Researcher: The target is the reverse transcriptase RNase H-like domain-containing protein from Rhizophagus.
Target sequence: MEQIPSEINTELRLIYKPTSKYNLQDTIGLKYEKQRWLAYLEIMRECLYEKNVDFNVNYRSQKHVITAQIVRSFKKRAPDFPVTAGDWAVKEMLVSTIQNKRYYLKKRKMN
Starting binder, a 93-residue minibinder: GEEEEEEEEEEEEELEELEDEAEDLIDQLIDAVQRLKLIRKYLREILSNPNPSPSDIRWFRELLEIAKEEIEMAIRILERLERVAEEMEEVLQ

Structure prediction before any mutation:
Amino acid sequence: MEQIPSEINTELRLIYKPTSKYNLQDTIGLKYEKQRWLAYLEIMRECLYEKNVDFNVNYRSQKHVITAQIVRSFKKRAPDFPVTAGDWAVKEMLVSTIQNKRYYLKKRKMN
Amino acid sequence: GEEEEEEEEEEEEELEELEDEAEDLIDQLIDAVQRLKLIRKYLREILSNPNPSPSDIRWFRELLEIAKEEIEMAIRILERLERVAEEMEEVLQ
């Protein structure tokens, strides 16, 4: 039973966060995968509701433990999500989701 | 009073954003190191084989190429961390 070289790139090669302006969906290889992208966004929203995330505060205020738990839960529910260095893309999606919800809630209160 | 409190809040948010960027860069760096450790494991497995095949040698060479790429990225991450540290210094001054 001989070891066969496998898909080394998917486990060992990482997509690093760009240093310049970028589009998240495009950068992680999902530019033409709209249905997958929307499904990942839905999964992230479900993870946030499961952990009772406070949408009135920024991501940093949620403490690192809760953040790690959400990232872990997301990866469990979406194991085929692209692998990125330090899970930067999952974290970016989380931050963006929280910020969008905070903006909506703040705007609604001003009305 | 209220104007000073808003300015202090904005400075705290700016510093928090820089801290978040630094933590993300550090997480990326740690992941690169973990990949290098995994590459080391695979290299050792190949070297422990007394009858390596041509595909084993190709695998060995691919692992070395990946390791070089990870090291180059780790260096770039450290350079970015230095710039973040400089920005944090400016905010605190």
């Amino acid at each position: 039973m001989e070891q066969i070289p496998s898909e080394i790139n998917t486990e060992l090669r990482l997509i690093y966060k760009p240093t310049s302006k970028y589009n998240l969906q495009d950068t992680i290889g999902l530019k033409y995968e709209k249905q997958r992208w929307l499904a990942y966004l839905e999964i992230m929203r479900e993870c946030l509701y499961e952990k009772n995330v406070d949408f009135n505060v920024n991501y940093r205020s949620q403490k690192h433990v809760i953040t790690a738990q959400i990232v872990r839960s997301f990866k469990k529910r979406a194991p085929d999500f692209p692998v990125t260095a330090g899970d930067w893309a999952v974290k970016e999606m989380l931050v963006s989701t929280i910020q969008n919800k905070r903006y909506y809630l703040k705007k609604r209160k001003m009305n | 009073g209220e104007e000073e409190e808003e300015e202090e809040e904005e400075e705290e948010e700016e510093l928090e954003e820089l801290e978040d960027e630094a933590e993300d860069l550090i997480d990326q760096l740690i992941d690169a190191v973990q990949r290098l450790k995994l590459i080391r494991k695979y290299l050792r497995e190949i070297l422990s084989n007394p009858n390596p095949s041509p595909s084993d040698i190709r695998w060995f060479r691919e692992l070395l190429e990946i390791a070089k790429e990870e090291i180059e990225m780790a260096i770039r991450i450290l350079e970015r961390l230095e710039r973040v540290a400089e920005e944090m210094e400016e905010v605190l001054q």
Every structure and binding effect discussed here is a structure model's estimate, computed and not measured. The first candidate carries R35Y/I66M/E70H, with position 35 on the binder's helix 1 and the other two on helix 2. How does it compare with the starting design?

Modeller: It is predicted to bind better, and all three changes go into the template. Arg35 hydrogen-bonds to the backbone of the target's Glu11 and lies against Leu12 and Leu14; Tyr35 gives up that bond but rests on Leu12, Arg13 and Leu14. Met66 covers the same Leu12 and Arg13 as Ile66 did. His70 keeps Glu70's hydrogen bond to the target's Tyr16 and adds one to the backbone of Leu12. Elsewhere, a salt bridge from the binder's Glu19 to Arg60 disappears. An aromatic ring at 35 or 70 may suit this mixed surface, but the three changes are not separated.

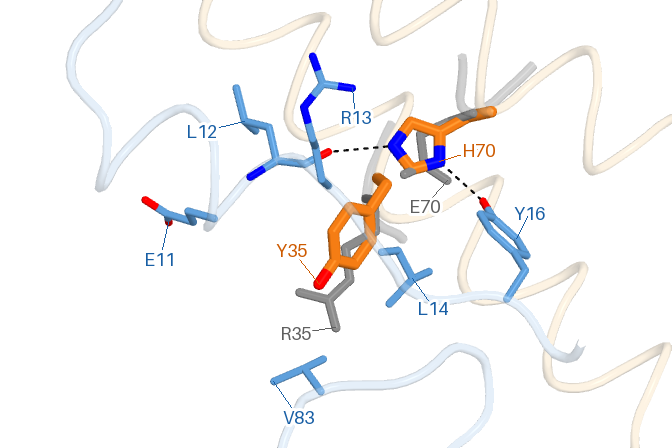
Close-up of R35Y and E70H beside target residues Glu11, Leu12, Arg13, Leu14, Tyr16 and Val83, with the old side chains gray, the new ones orange and the target blue. These views use one predicted model apiece and draw its polar contacts as dashes; some don't hold up in repeat predictions, and the text doesn't count them.

Researcher: Next, Q28R/A32L/Y42F, all on helix 1. What happens?

Modeller: This candidate ranks far lower, so the template stays. In the template, Gln28 hydrogen-bonds to the backbone of the target's Lys17 and touches Ala85, Ala32 sits against Tyr16, and Tyr42 covers Leu12. With the changes, the model finds no dependable placement for the binder, so there are no new contacts to read. One possible reason is charge: Arg28 would bring a positive group close to the positive Lys17. The larger Leu32 is equally open to suspicion.

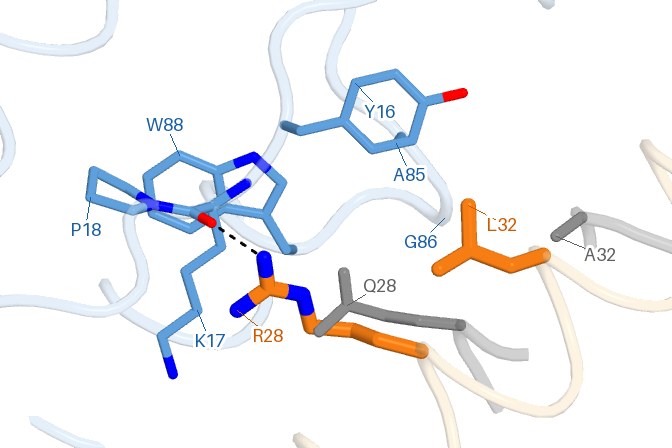
Close-up of Q28R and A32L, with target residues Tyr16, Lys17, Pro18, Ala85, Gly86 and Trp88.

Researcher: And D27N/D31T on helix 1 together with M66D on helix 2?

Modeller: Far worse predicted binding, and again no pose to trust; none of it is kept. The template's Asp27 forms a salt bridge with the target's Lys91, Asp31 touches Ala85 and hydrogen-bonds to the backbone of Gly86, and Met66 lies on Leu12 and Arg13. Asp66 would probably be a poor replacement against Leu12, since a charged group gains little from a greasy neighbor. That remains a suspicion, because three positions changed at once.

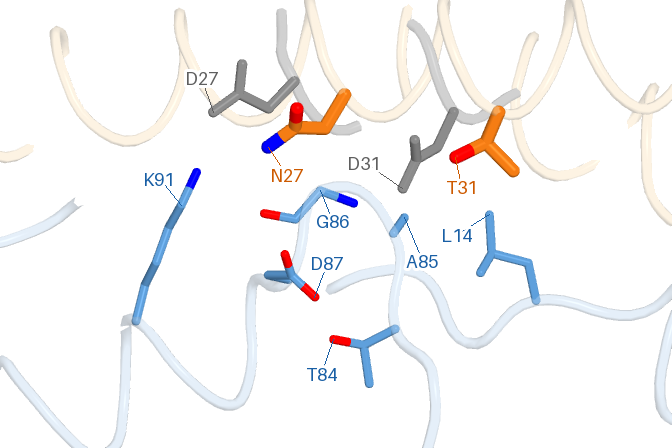
Close-up of D27N and D31T, laid onto the earlier design's pose, with target residues Leu14, Thr84, Ala85, Gly86, Asp87 and Lys91.

Researcher: Now a single change, R58A, near the start of helix 2.

Modeller: It ranks higher, and Ala58 joins the template. Arg58 only grazes the target's Glu2, and Ala58 makes no lasting contact at all. The binder's Glu16 even loses a salt bridge with Lys63. The gain belongs to this change, but the contacts do not explain it.

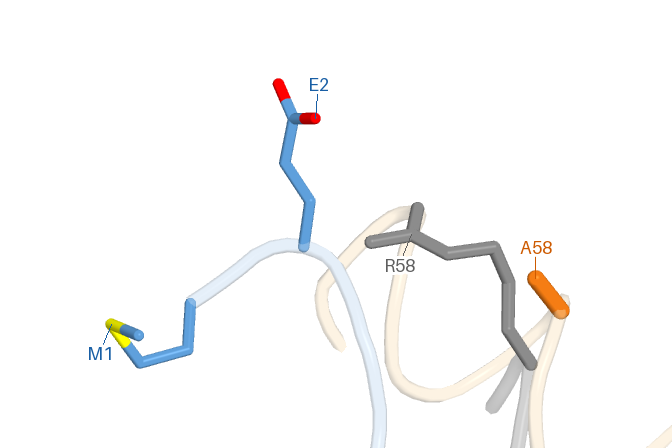
Close-up of R58A, with target residues Met1 and Glu2.

Researcher: What about Y42T on helix 1 with W59H/M73I on helix 2?

Modeller: The candidate is predicted to bind far worse, and the template is unchanged. Tyr42 covers the target's Ile8 and Leu12, whereas Thr42 holds nothing steadily. Trp59 spreads over Ile4, Ile8, Asn9 and Leu12; His59 reaches only Pro5. Ile73 still rests on Tyr16, as Met73 did. The likely cause is lost hydrophobic cover over Ile8 and Leu12, though Thr42 and His59 cannot be told apart here.

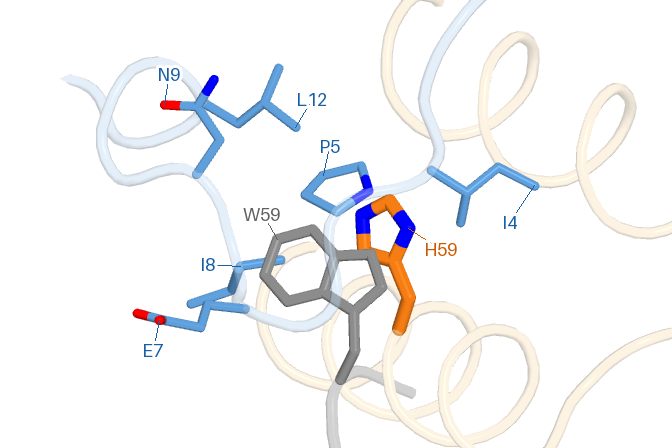
Close-up of W59H, with target residues Ile4, Pro5, Glu7, Ile8, Asn9 and Leu12.

Researcher: Then E17M/A32D/Y35M, all on helix 1.

Modeller: Far lower in rank, so nothing is carried forward. Position 17 has no steady contact before or after. Asp32 stays against the target's Tyr16 and even hydrogen-bonds to it, while Met35 keeps Leu12 and Leu14 but lets go of Arg13. On helix 2, Trp59 loses Leu12, and His70 stops packing against Tyr16. The extra hydrogen bond plainly does not rescue the candidate; perhaps a charge at 32 is costly beside an aromatic ring.

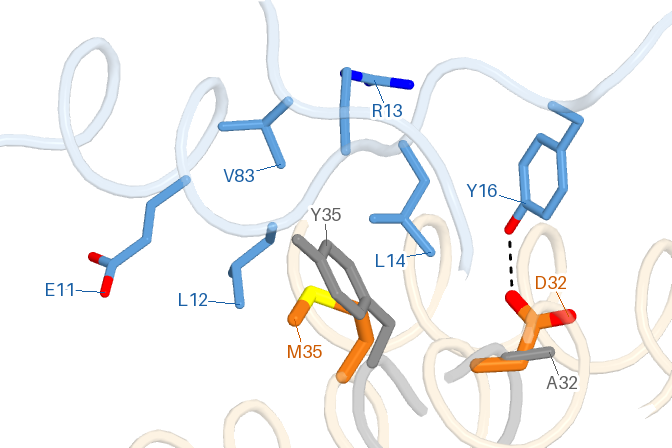
Close-up of A32D and Y35M, with target residues Glu11, Leu12, Arg13, Leu14, Tyr16 and Val83.

Researcher: Does D20E/A32V on helix 1 with M73G on helix 2 do any better?

Modeller: No, its predicted binding is far worse, and the template holds. Glu20 gains a salt bridge with the target's Lys63, where Asp20 had no steady contact. Val32 still lies against Tyr16, but Gly73 hardly meets that ring, and Gln28 loses its hydrogen bond to the backbone of Lys17. Glycine has no side chain with which to cover Tyr16, which may be part of the problem, though Val32 could matter as much.

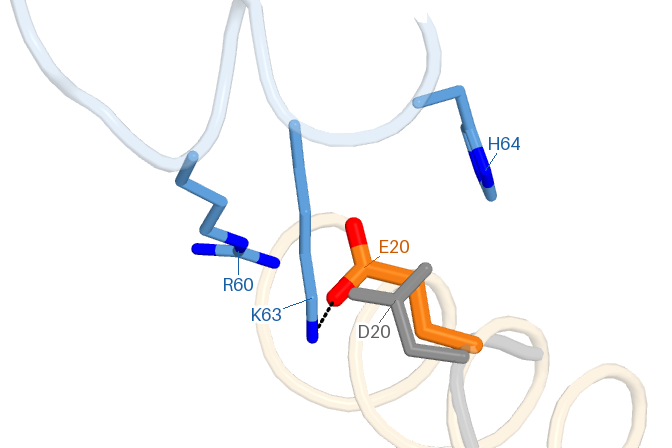
Close-up of D20E, with target residues Arg60, Lys63 and His64.

Researcher: D20M/I39V on helix 1, with I77E near the end of helix 2?

Modeller: This one drops far below the template and is set aside, with no reliable bound arrangement. Before the changes, Asp20 touches nothing steadily, Ile39 packs against the target's Leu12, and Ile77 against Tyr16. Glu77 would swap a hydrophobic side chain for a charged one beside Tyr16, a plausible source of trouble, but the other two changes cannot be cleared.

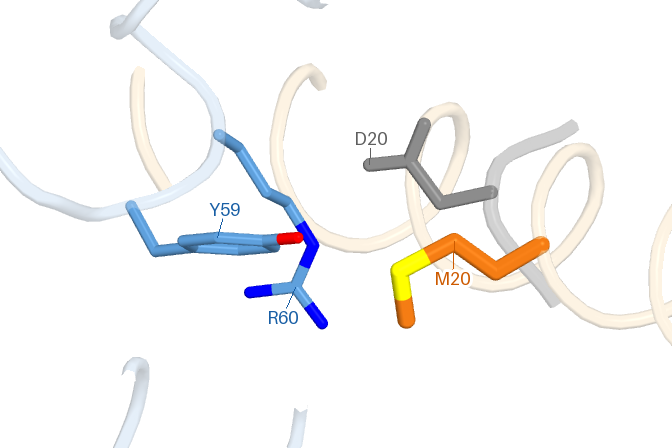
Close-up of D20M, laid onto the earlier design's pose, with target residues Tyr59 and Arg60.

Researcher: Consider E17S on helix 1 with E62S/E69Q on helix 2.

Modeller: Worse predicted binding, though not the collapse seen in several others; the template stays. Glu62 hydrogen-bonds to the target's Asn9 and forms a salt bridge with Arg13, and Glu69 makes a second salt bridge to Arg13. Ser62 and Gln69 have no steady contact, and Tyr35 and Met66 also leave Arg13. The simplest inference is that neutral side chains cannot balance Arg13's positive charge. Position 17 again touches nothing.

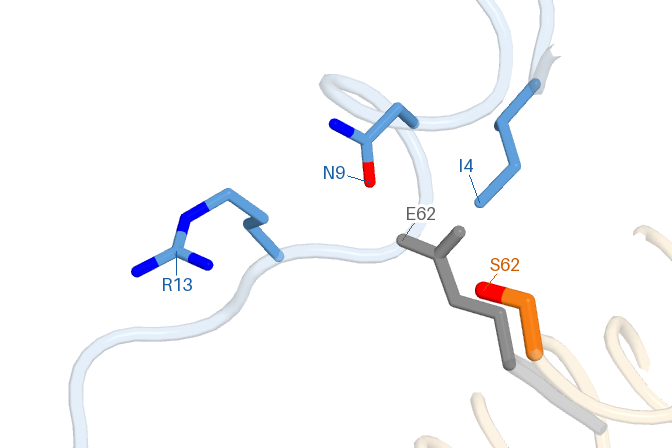
Close-up of E62S, with target residues Ile4, Asn9 and Arg13.

Researcher: And A32V on helix 1 with S55T/E69I on helix 2?

Modeller: It ranks far lower, without a believable pose, and is not adopted. In the template, Ala32 lies on the target's Tyr16, Ser55 only brushes Met1, Glu2 and Gln3, and Glu69 pairs with Arg13. Ile69 cannot form that salt bridge, which probably hurts, but Val32 is here too and the blame cannot be divided.

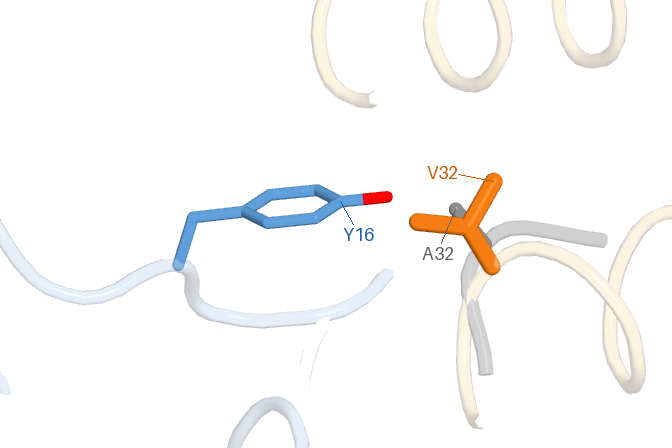
Close-up of A32V, with target residue Tyr16.

Researcher: E17A/D31A/Y35R, all on helix 1. Does putting arginine back at 35 matter?

Modeller: The candidate ranks level with the template, which is therefore kept. Ala31 still touches the target's Ala85 but loses the hydrogen bond to the backbone of Gly86. Arg35 regains its bond to the backbone of Glu11 and keeps Leu12 and Leu14, while giving up Arg13. The binder's Asp24 also picks up a salt bridge with Lys17. Gains and losses may simply offset each other, so neither Asp31 nor Tyr35 looks indispensable.

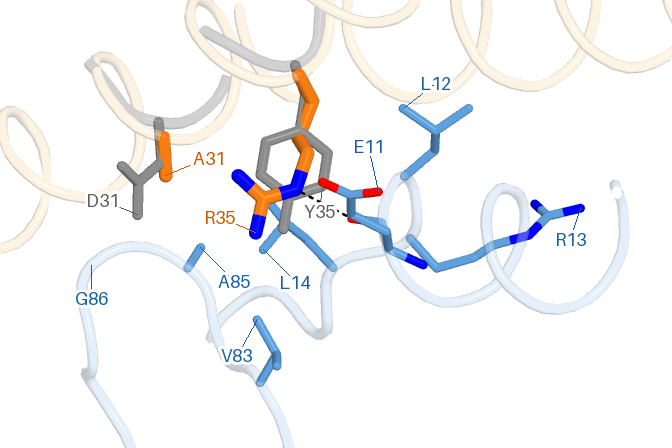
Close-up of D31A and Y35R, with target residues Glu11, Leu12, Arg13, Leu14, Val83, Ala85 and Gly86.

Researcher: Next, E17L/A32G on helix 1 with I77M on helix 2.

Modeller: Far worse in the predictions, with no trustworthy pose, so the template remains. Glu17 has no steady contact to lose. Ala32 and Ile77 both pack on the target's Tyr16; Gly32 would offer that ring less, while Met77 stays hydrophobic. Nothing in the contacts shows which change does the damage.

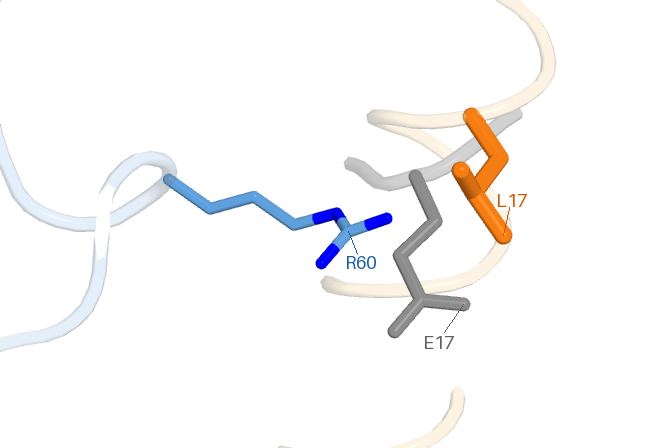
Close-up of E17L, laid onto the earlier design's pose, with target residue Arg60.

Researcher: What of E16D on helix 1 with M73A/R80Q on helix 2?

Modeller: It is predicted to bind better, and all three changes enter the template. Glu16 merely lies against the target's Arg60; Asp16 does so and forms a salt bridge as well. Ala73 keeps contact with Tyr16 despite being smaller than Met73. Gln80 touches Thr19, where Arg80 had no steady partner, and His70 now also reaches Arg13. The new pairing of opposite charges at Arg60 may help, but the credit is shared among three changes.

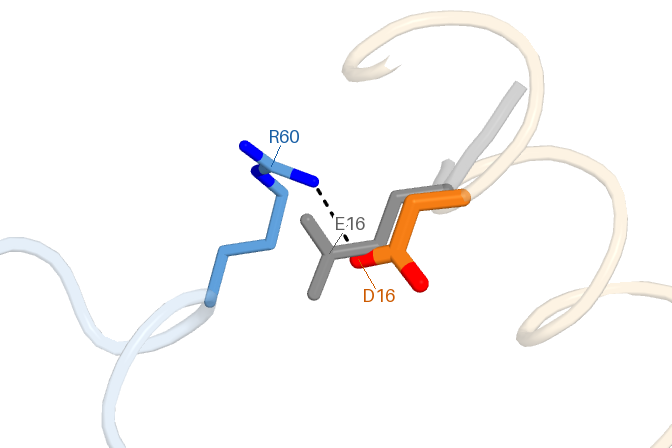
Close-up of E16D, with target residue Arg60.

Researcher: Now A32R by itself, on helix 1.

Modeller: Far lower in rank, and the model no longer places the binder with any confidence; Ala32 stays. This time one change carries the whole loss. Ala32 packs on the target's Tyr16, and a long, charged arginine is probably too bulky for that spot.

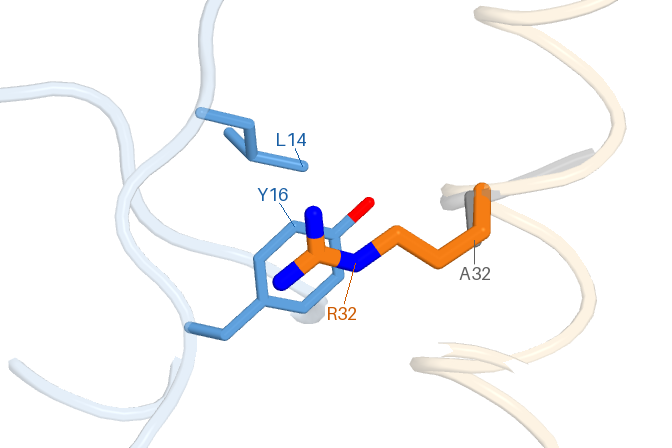
Close-up of A32R, laid onto the earlier design's pose, with target residues Leu14 and Tyr16.

Researcher: And D27N alone?

Modeller: About equal to the template, which is left as it is. Asp27's salt bridge with the target's Lys91 goes, and Asn27 only skims Gly86 and Lys91. That charge pair seems to add little. It also makes D27N an unlikely main cause of the earlier failure alongside D31T and M66D.

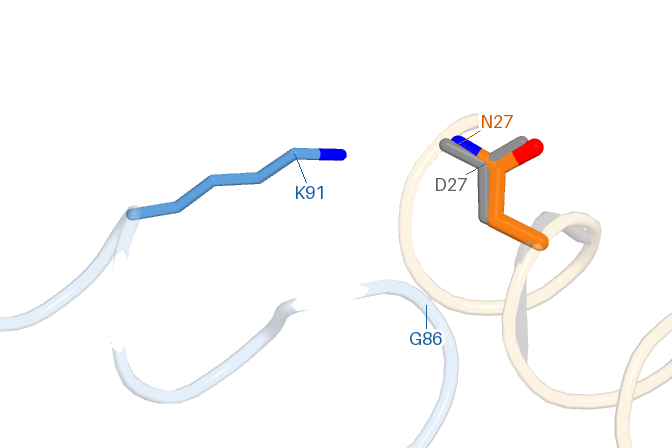
Close-up of D27N, with target residues Gly86 and Lys91.

Researcher: Y42F alone, on helix 1?

Modeller: No real difference in predicted binding, so Tyr42 is retained. Phe42 still covers the target's Leu12 but loses Ile8. The aromatic ring is kept and only the hydroxyl goes, which suggests the hydroxyl matters little.

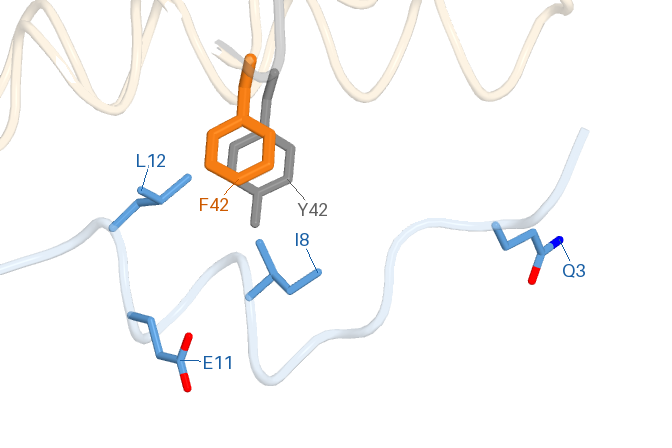
Close-up of Y42F, with target residues Gln3, Ile8, Glu11 and Leu12.

Researcher: Which design stands best overall?

Modeller: The template formed by E16D/M73A/R80Q, which also carries R35Y/I66M/E70H and R58A. It ranks far higher than the starting design, and its predicted interface is confident.
Best design: GEEEEEEEEEEEEELDELEDEAEDLIDQLIDAVQYLKLIRKYLREILSNPNPSPSDIAWFRELLEMAKEHIEAAIRILEQLERVAEEMEEVLQ

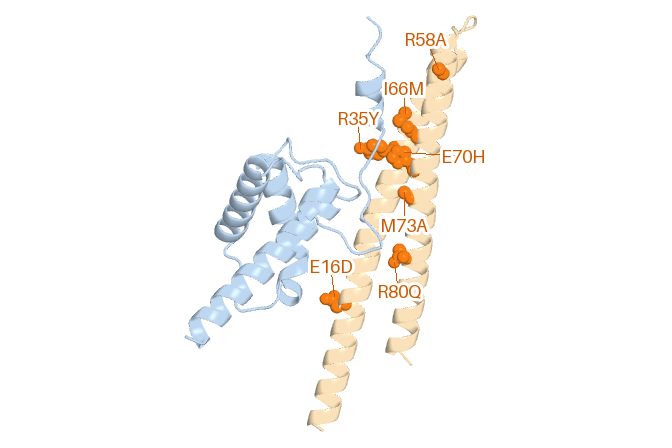
The whole complex, with the target pale blue, the binder pale orange and the side chains that differ from the start shown as orange spheres.

Researcher: So what does this target want from a binder?

Modeller: The predictions favor two helices gripping the stretch from Ile8 to Tyr16. Hydrophobic or aromatic side chains at 38, 39, 42, 59 and 66 cover Leu12, several of them reaching Ile8, Asn9 or Arg13 too. At 42 the ring seems to suffice without its hydroxyl. Position 35 tolerates tyrosine or arginine.

Against Tyr16, alanine at 32 is the clearest preference: arginine fails alone, and every candidate with leucine, aspartate, valine or glycine there also fails, though always in company. Alanine works at 73, and Ile77 and His70 complete that patch.

Acids suit the target's positive residues: Glu62 and Glu69 for Arg13, Asp16 for Arg60, Asp20 for Lys63. The evidence is firmest around Arg13, though even there the changes came together. Not every charge pair counts, as Asp27 shows.

What the predictions advise against is bulk or charge at 32, and, less certainly, losing the acids facing Arg13 or the hydrophobic cover over Leu12. An arginine at 58 is also better left out, for reasons the contacts do not reveal.